The target was a coiled coil domain-containing protein from Gammaproteobacteria.

Target sequence: MSFTDAVKEKLNAQIELWEKQLDEQKAKLKSELADAKNQEAESSVREEAKKSIENNIELLQHKIEEAKDRLTDAVDS

Starting nanobody binder, numbered sequentially along its chain: ELQLVESGGGLVQAGGSLTVSCAASGDISNIRSMGWSRQAPGKERELVAEILESDLILYADTVKGRFTISRDNAKNTLYLQMNSLKPEDTAMYYCAARVKGSDGRSSYHWGQGTQVTVSG

A model of the two together, with the target as the first chain:
Amino acid sequence: MSFTDAVKEKLNAQIELWEKQLDEQKAKLKSELADAKNQEAESSVREEAKKSIENNIELLQHKIEEAKDRLTDAVDS
Amino acid sequence: ELQLVESGGGLVQAGGSLTVSCAASGDISNIRSMGWSRQAPGKERELVAEILESDLILYADTVKGRFTISRDNAKNTLYLQMNSLKPEDTAMYYCAARVKGSDGRSSYHWGQGTQVTVSG
Repeated sequence: MSFTDAVKEKLNAQIELWEKQLDEQKAKLKSELADAKNQEAESSVREEAKKSIENNIELLQHKIEEAKDRLTDAVDS
Repeated sequence: ELQLVESGGGLVQAGGSLTVSCAASGDISNIRSMGWSRQAPGKERELVAEILESDLILYADTVKGRFTISRDNAKNTLYLQMNSLKPEDTAMYYCAARVKGSDGRSSYHWGQGTQVTVSG
């Protein structure tokens, strides 16, 4: 298997994994927002949890974008 | 301008280990990934390992399990640890940087290379 073929295979698998993880984080965020609304007041612990989830989403989005960008270079070469 | 300077090549016995290094300097802000290529006499240059900004690592099947790519972002230095070396690993090893220009096109920049010779 050439380096280009191996790269395509690994990038596709990694993108799929990260997209699944991103969906899980988005679901966690939706749940955290619903819990905060139901309690009417947010604690510092709940706010920290929400911020952590939002950071994970941003990180995963960046990783997915990077991998898709690299995949495009592999296809076009 | 972007500069890539390799070091650490040499002569090693088959089955041995060697680590090559690459120092990056200059216009490093546009680097999207870094890696190692190699070229043996009479052969085409081929990428053997690459590490992305997110630390995702890619290997050619011919070196997988034997070579380890890593980097030290504080020093802007890329490493390739080569274990279980074989005579067919003999090549000039080039540090490579994939750079995306303002036109959206990627290009590879290479250093001068460092020779790795594996004797059997």

All structures and effects on binding described here were predicted by computation, and none was measured.

## Candidate 1: position 54

The binder received threonine in place of Ser54, a CDR2 residue that hydrogen-bonded to target Glu66. Predicted binding was essentially unchanged, and the starting design remained the parent sequence. Thr54 rested against target Lys63 and Glu66 without the hydrogen bonding, while binder Arg98 gained a salt bridge to Glu66. These gains and losses may have cancelled out.

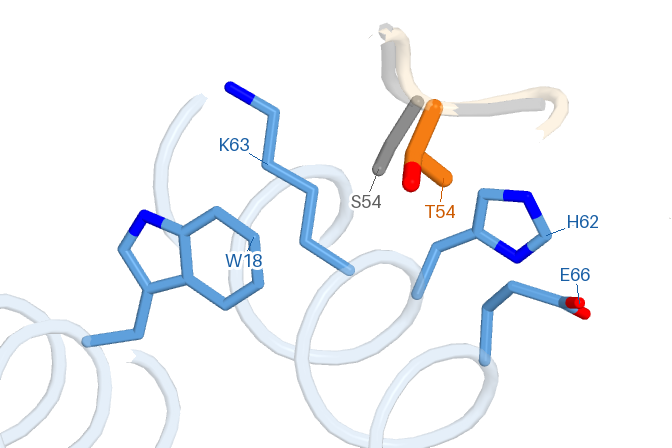
Threonine (orange) in place of binder Ser54 (gray), with target Trp18, His62, Lys63 and Glu66 in blue. The close-ups each come from a single predicted structure, whose polar contacts are dashed; the discussion ignores those that don't recur across predictions.

## Candidate 2: position 57

Alanine was placed in CDR2 in place of Ile57, which had no persistent contact with the target. The modelled interface improved, and the substitution entered the parent sequence. Ala57 only grazed target Lys10, so the contacts did not explain the gain.

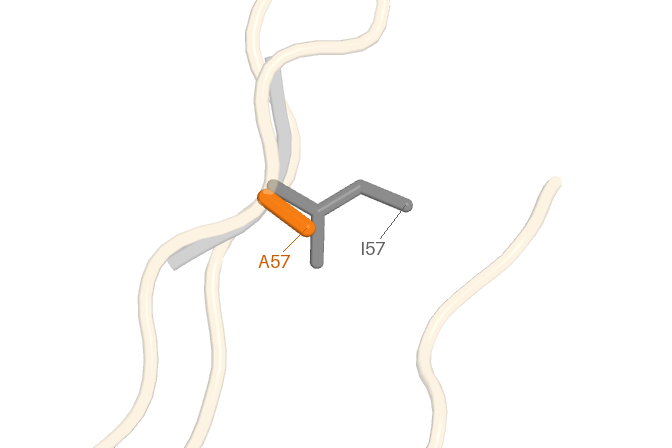
Alanine in place of binder Ile57, with no target residue near enough to show.

## Candidate 3: position 52

This candidate carried threonine in place of Leu52, a CDR2 residue lying against target Glu66 and Arg70. The substitution was predicted to weaken binding greatly and was discarded. No reliable binding arrangement emerged, possibly because threonine was too short and polar to cover the hydrocarbon portions of those target side chains.

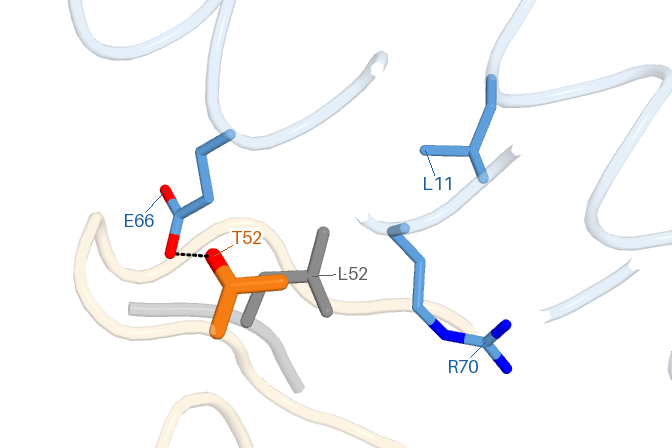
Threonine in place of binder Leu52, near target Leu11, Glu66 and Arg70.

## Candidate 4: position 52

Isoleucine in place of binder Leu52 altered the branching of the side chain that met target Glu66 and Arg70. The modelled interface deteriorated, and leucine was retained. Ile52 still touched Arg70 but no longer Glu66, which also lost its backbone hydrogen bond with binder Glu53. Because the two isomers are similarly hydrophobic, shape probably mattered here.

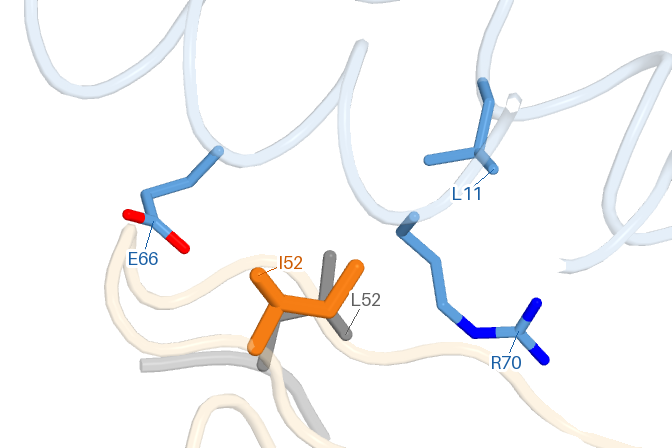
Isoleucine in place of binder Leu52, with target Leu11, Glu66 and Arg70.

## Candidate 5: position 52

Glutamine was tested in place of binder Leu52, again at the contact with target Glu66 and Arg70. Predicted binding weakened sharply, leaving the parent sequence as it was. The binder could not be placed with confidence, suggesting that a polar amide was a poor replacement for leucine's nonpolar tip.

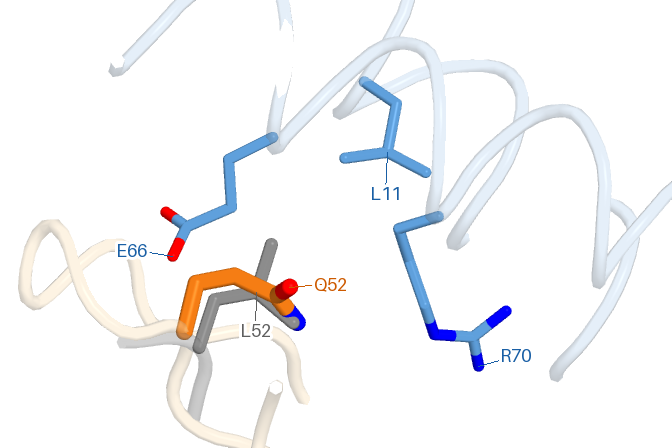
Glutamine in place of binder Leu52, beside target Leu11, Glu66 and Arg70.

## Candidate 6: position 52

Lysine in place of binder Leu52 put a positive charge where leucine had touched target Glu66 and Arg70. The modelled interface deteriorated severely, and the candidate was dropped. Its position on the target was uncertain. Although lysine could in principle pair with Glu66, repulsion from Arg70 and the loss of leucine's fit may have outweighed that attraction.

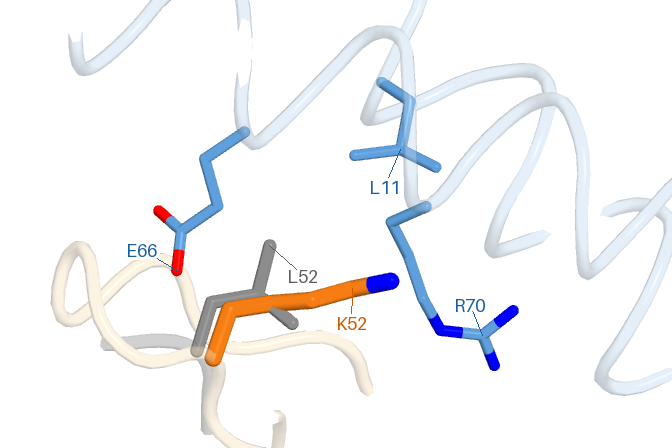
Lysine in place of binder Leu52, overlaid on the parent's pose with target Leu11, Glu66 and Arg70.

## Candidate 7: positions 59 and 98

The binder received phenylalanine in place of Tyr59 and tyrosine in place of Arg98. Tyr59, in CDR2, had brushed target Phe3 and Ala6. Arg98, in CDR3, had formed salt bridges with target Asp69 and Asp73 while lying against the like-charged Arg70. Together, the substitutions were predicted to weaken binding greatly, and neither was kept. No dependable complex was obtained, and this candidate alone could not separate their effects.

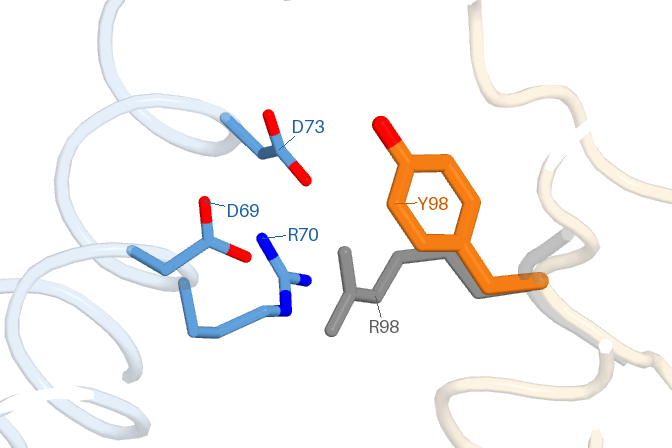
Tyrosine in place of binder Arg98, overlaid on the parent's pose with target Asp69, Arg70 and Asp73.

## Candidate 8: position 98

Tyrosine in place of binder Arg98, the partner of target Asp69 and Asp73, was next tested alone. A large deterioration of the modelled interface followed, and arginine stayed. The binding arrangement was again unresolved, so this substitution was sufficient for the damage without the change at position 59. Loss of the positive charge beside the aspartates was the likely cause.

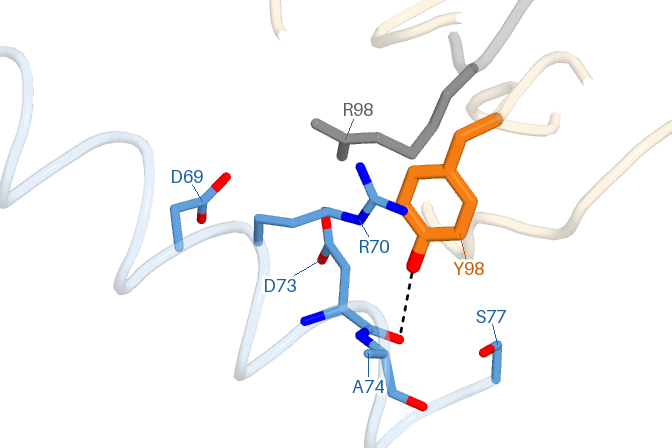
Tyrosine in place of binder Arg98, with target Asp69, Arg70, Asp73, Ala74 and Ser77.

## Candidate 9: position 108

Aspartate was introduced in place of Tyr108, a CDR3 residue hydrogen-bonded to target Arg70. This was predicted to weaken binding and was not adopted. Asp108 made no lasting target contact, and binder Lys100 lost a salt bridge to target Asp73. Despite its complementary charge, aspartate was probably too short to reach Arg70.

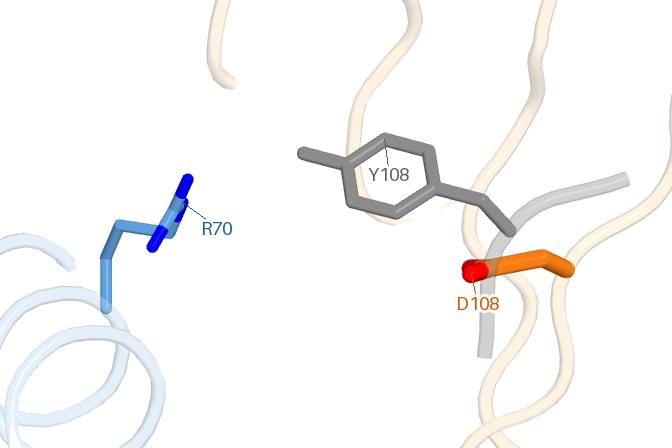
Aspartate in place of binder Tyr108, with target Arg70.

## Candidate 10: positions 50 and 52

This candidate combined tryptophan in place of Glu50 with asparagine in place of Leu52, both in CDR2. Glu50 had formed a salt bridge with target Arg70, and Leu52 had touched target Glu66 and Arg70. The modelled interface deteriorated greatly, and the pair was rejected. No trustworthy pose remained. Lost charge pairing, added bulk or lost nonpolar contact could each have contributed.

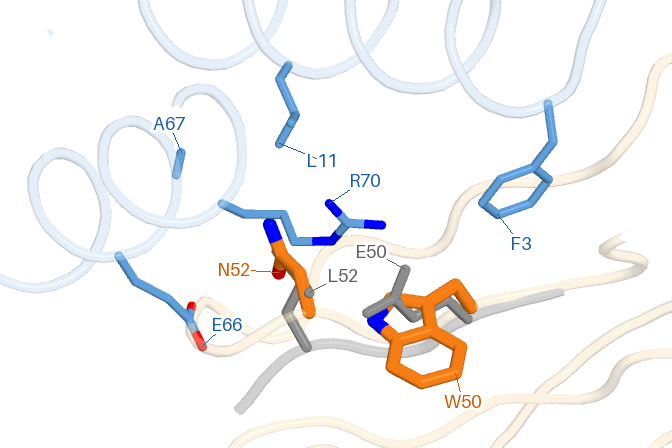
Tryptophan and asparagine in place of binder Glu50 and Leu52, overlaid on the parent's pose with target Phe3, Leu11, Glu66, Ala67 and Arg70.

## Candidate 11: position 102

Tyrosine in place of Ser102 enlarged a CDR3 residue that had no regular contact with the target. The modelled interface was about as good as before, and the parent sequence was retained. Tyr102 also failed to engage the target, suggesting that this position lay outside the binding surface.

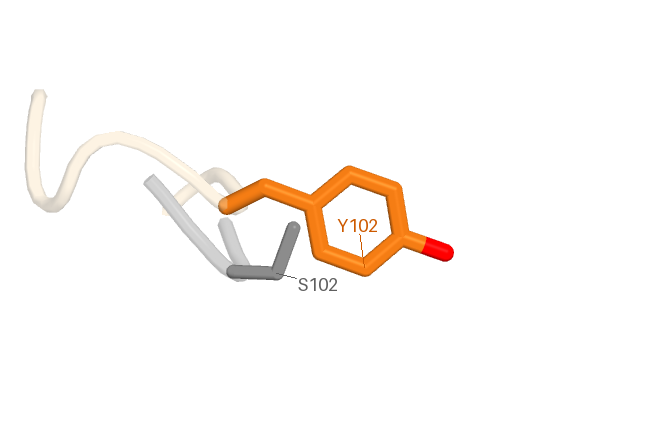
Tyrosine in place of binder Ser102, with no target residue close enough to draw.

## Candidate 12: position 98

The binder carried asparagine in place of Arg98, which had bridged target Asp69 and Asp73 and lain against Arg70. Binding was predicted to weaken severely, so the substitution was set aside. The complex could not be modelled reliably. With both a small and a large neutral replacement faring poorly, the site appeared to need arginine's charge, its reach or both.

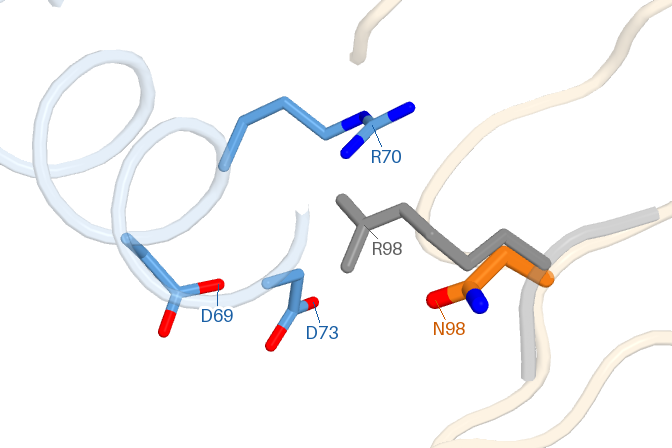
Asparagine in place of binder Arg98, overlaid on the parent's pose with target Asp69, Arg70 and Asp73.

## Candidate 13: positions 54 and 58

Threonine in place of Ser54 was paired with phenylalanine in place of Leu58, both in CDR2. Ser54 had hydrogen-bonded to target Glu66, while Leu58 had rested on target Val7, Lys10 and Leu11. The combination was predicted to strengthen binding and became the parent sequence.

Phe58 kept leucine's contacts and also reached target Phe3, and Thr54 preserved the hydrogen bonding while packing against target Lys63 and Glu66. Elsewhere, binder Glu50 met Phe3 and binder Ala57 gained a backbone hydrogen bond to Lys10, although binder Tyr108 lost its bond to target Arg70. Threonine alone had made little difference in the starting design, so fuller coverage of the hydrophobic patch by the aromatic ring was a plausible explanation, but Phe58 was not tested separately.

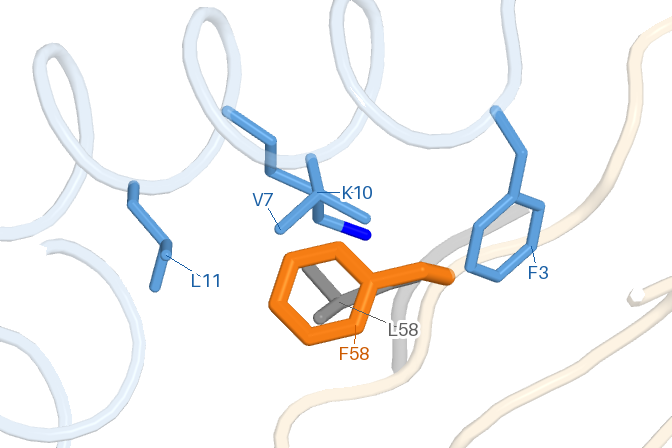
Phenylalanine in place of binder Leu58, with target Phe3, Val7, Lys10 and Leu11.

## Candidate 14: positions 54 and 58

The binder received arginine in place of Thr54 and tryptophan in place of Phe58. Thr54 had contacted target Lys63 and Glu66, and Phe58 had covered target Phe3, Val7, Lys10 and Leu11. The modelled interface deteriorated sharply, and neither substitution was carried forward. No well-defined pose was found. Either larger side chain might have crowded the interface, and arginine might also have been repelled by Lys63.

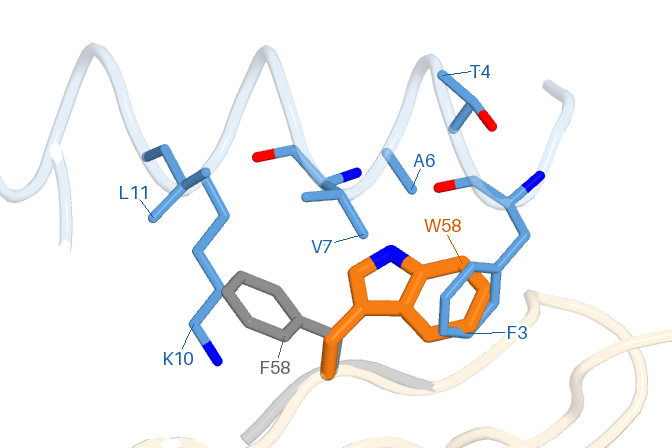
Tryptophan in place of binder Phe58, overlaid on the parent's pose with target residues including Phe3, Val7, Lys10 and Leu11.

## Candidate 15: position 57

Aspartate was tested in place of binder Ala57, which had a backbone hydrogen bond to target Lys10. Predicted binding strengthened, and Asp57 joined the parent sequence. It kept the hydrogen bond and added a salt bridge to the same lysine, which probably accounted for the gain. Binder Arg32 also formed a salt bridge with target Glu66, while binder Leu52 lost contact with that residue.

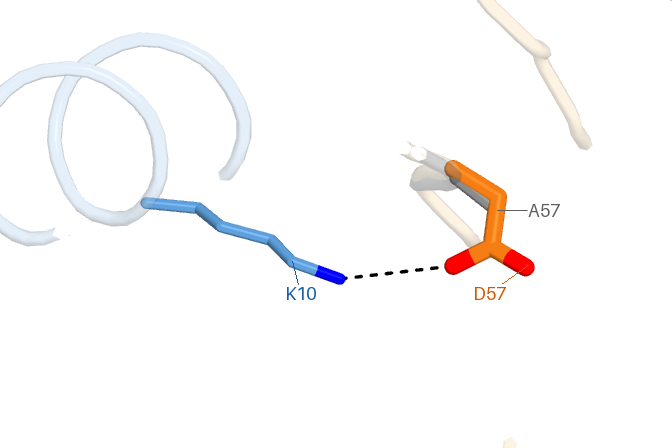
Aspartate in place of binder Ala57, with target Lys10.

## Candidate 16: positions 32 and 58

This candidate had lysine in place of Arg32 and leucine in place of Phe58. Arg32, in CDR1, had formed salt bridges with target Glu66 and Asp69, and binder Phe58 had lain on target Phe3, Val7, Lys10 and Leu11. The pair was predicted to weaken binding greatly and was discarded.

Lys32 paired only with Glu66, and Leu58 fell short of Phe3. Binder Ala60 now touched Phe3, but binder Glu50 no longer did, and Lys10 lost its packing with binder Leu56 and its salt bridge with binder Asp57. The smaller side chains may have loosened both regions, although their separate contributions were unresolved.

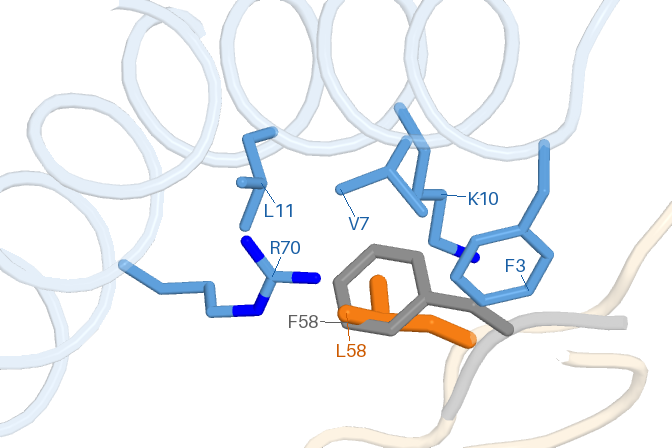
Leucine in place of binder Phe58, with target Phe3, Val7, Lys10, Leu11 and Arg70.

## Candidate 17: position 50

Aspartate in place of binder Glu50 shortened a side chain that touched target Phe3 and Arg70 and formed a salt bridge with the latter. The modelled interface deteriorated severely, and glutamate was retained. Asp50 kept the salt bridge and the Phe3 contact but no longer packed against Arg70, and binder Leu56 lost contact with target Lys10. Length therefore seemed to matter as well as charge, though these modest changes did not fully explain so large an effect.

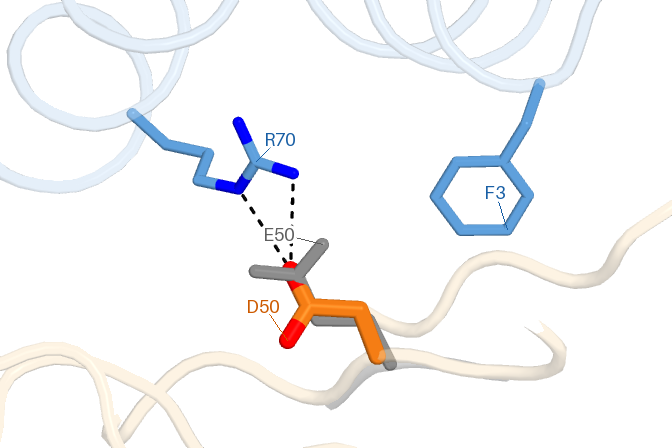
Aspartate in place of binder Glu50, with target Phe3 and Arg70.

## The resulting design

Candidate 15 was the best design overall, with a confidently modelled interface and much stronger predicted binding than the starting nanobody. It carried threonine in place of Ser54, aspartate in place of Ile57 and phenylalanine in place of Leu58.

Final sequence: ELQLVESGGGLVQAGGSLTVSCAASGDISNIRSMGWSRQAPGKERELVAEILETDLDFYADTVKGRFTISRDNAKNTLYLQMNSLKPEDTAMYYCAARVKGSDGRSSYHWGQGTQVTVSG

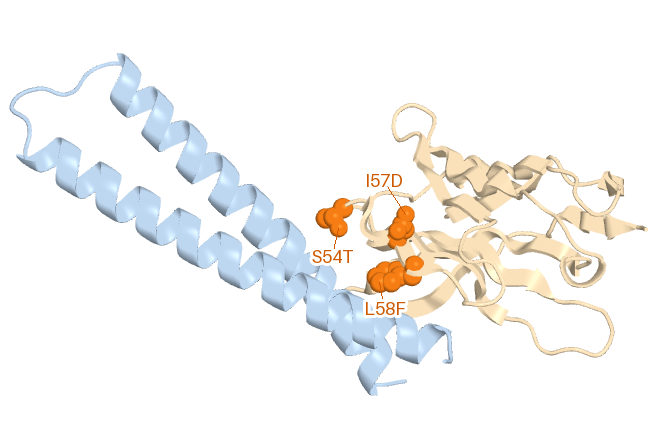
The final complex, with the target in pale blue, the binder in pale orange and the substituted side chains as orange spheres.

The predictions favored a binder that engaged two helical surfaces. On the largely hydrophobic surface around target Phe3, Val7 and Leu11, they favored designs with phenylalanine at binder position 58 and an aspartate at 57 to pair with target Lys10, with binder Leu47 and Leu56 packing nearby. On the charged surface, they favored leucine at position 52 and the full length of glutamate at 50, both against target Arg70, and arginine at 98 to pair with target Asp69 and Asp73. Binder Arg32 and Lys100 supplied further positive charge toward the target's acidic residues, and position 54 accepted serine or threonine.

The predictions disfavored polar, charged or differently branched replacements for binder Leu52, neutral residues at position 98, and aspartate at 50 or 108. Tryptophan at 50 or 58, arginine at 54 and lysine at 32 also warranted caution, although each was tested only alongside another substitution.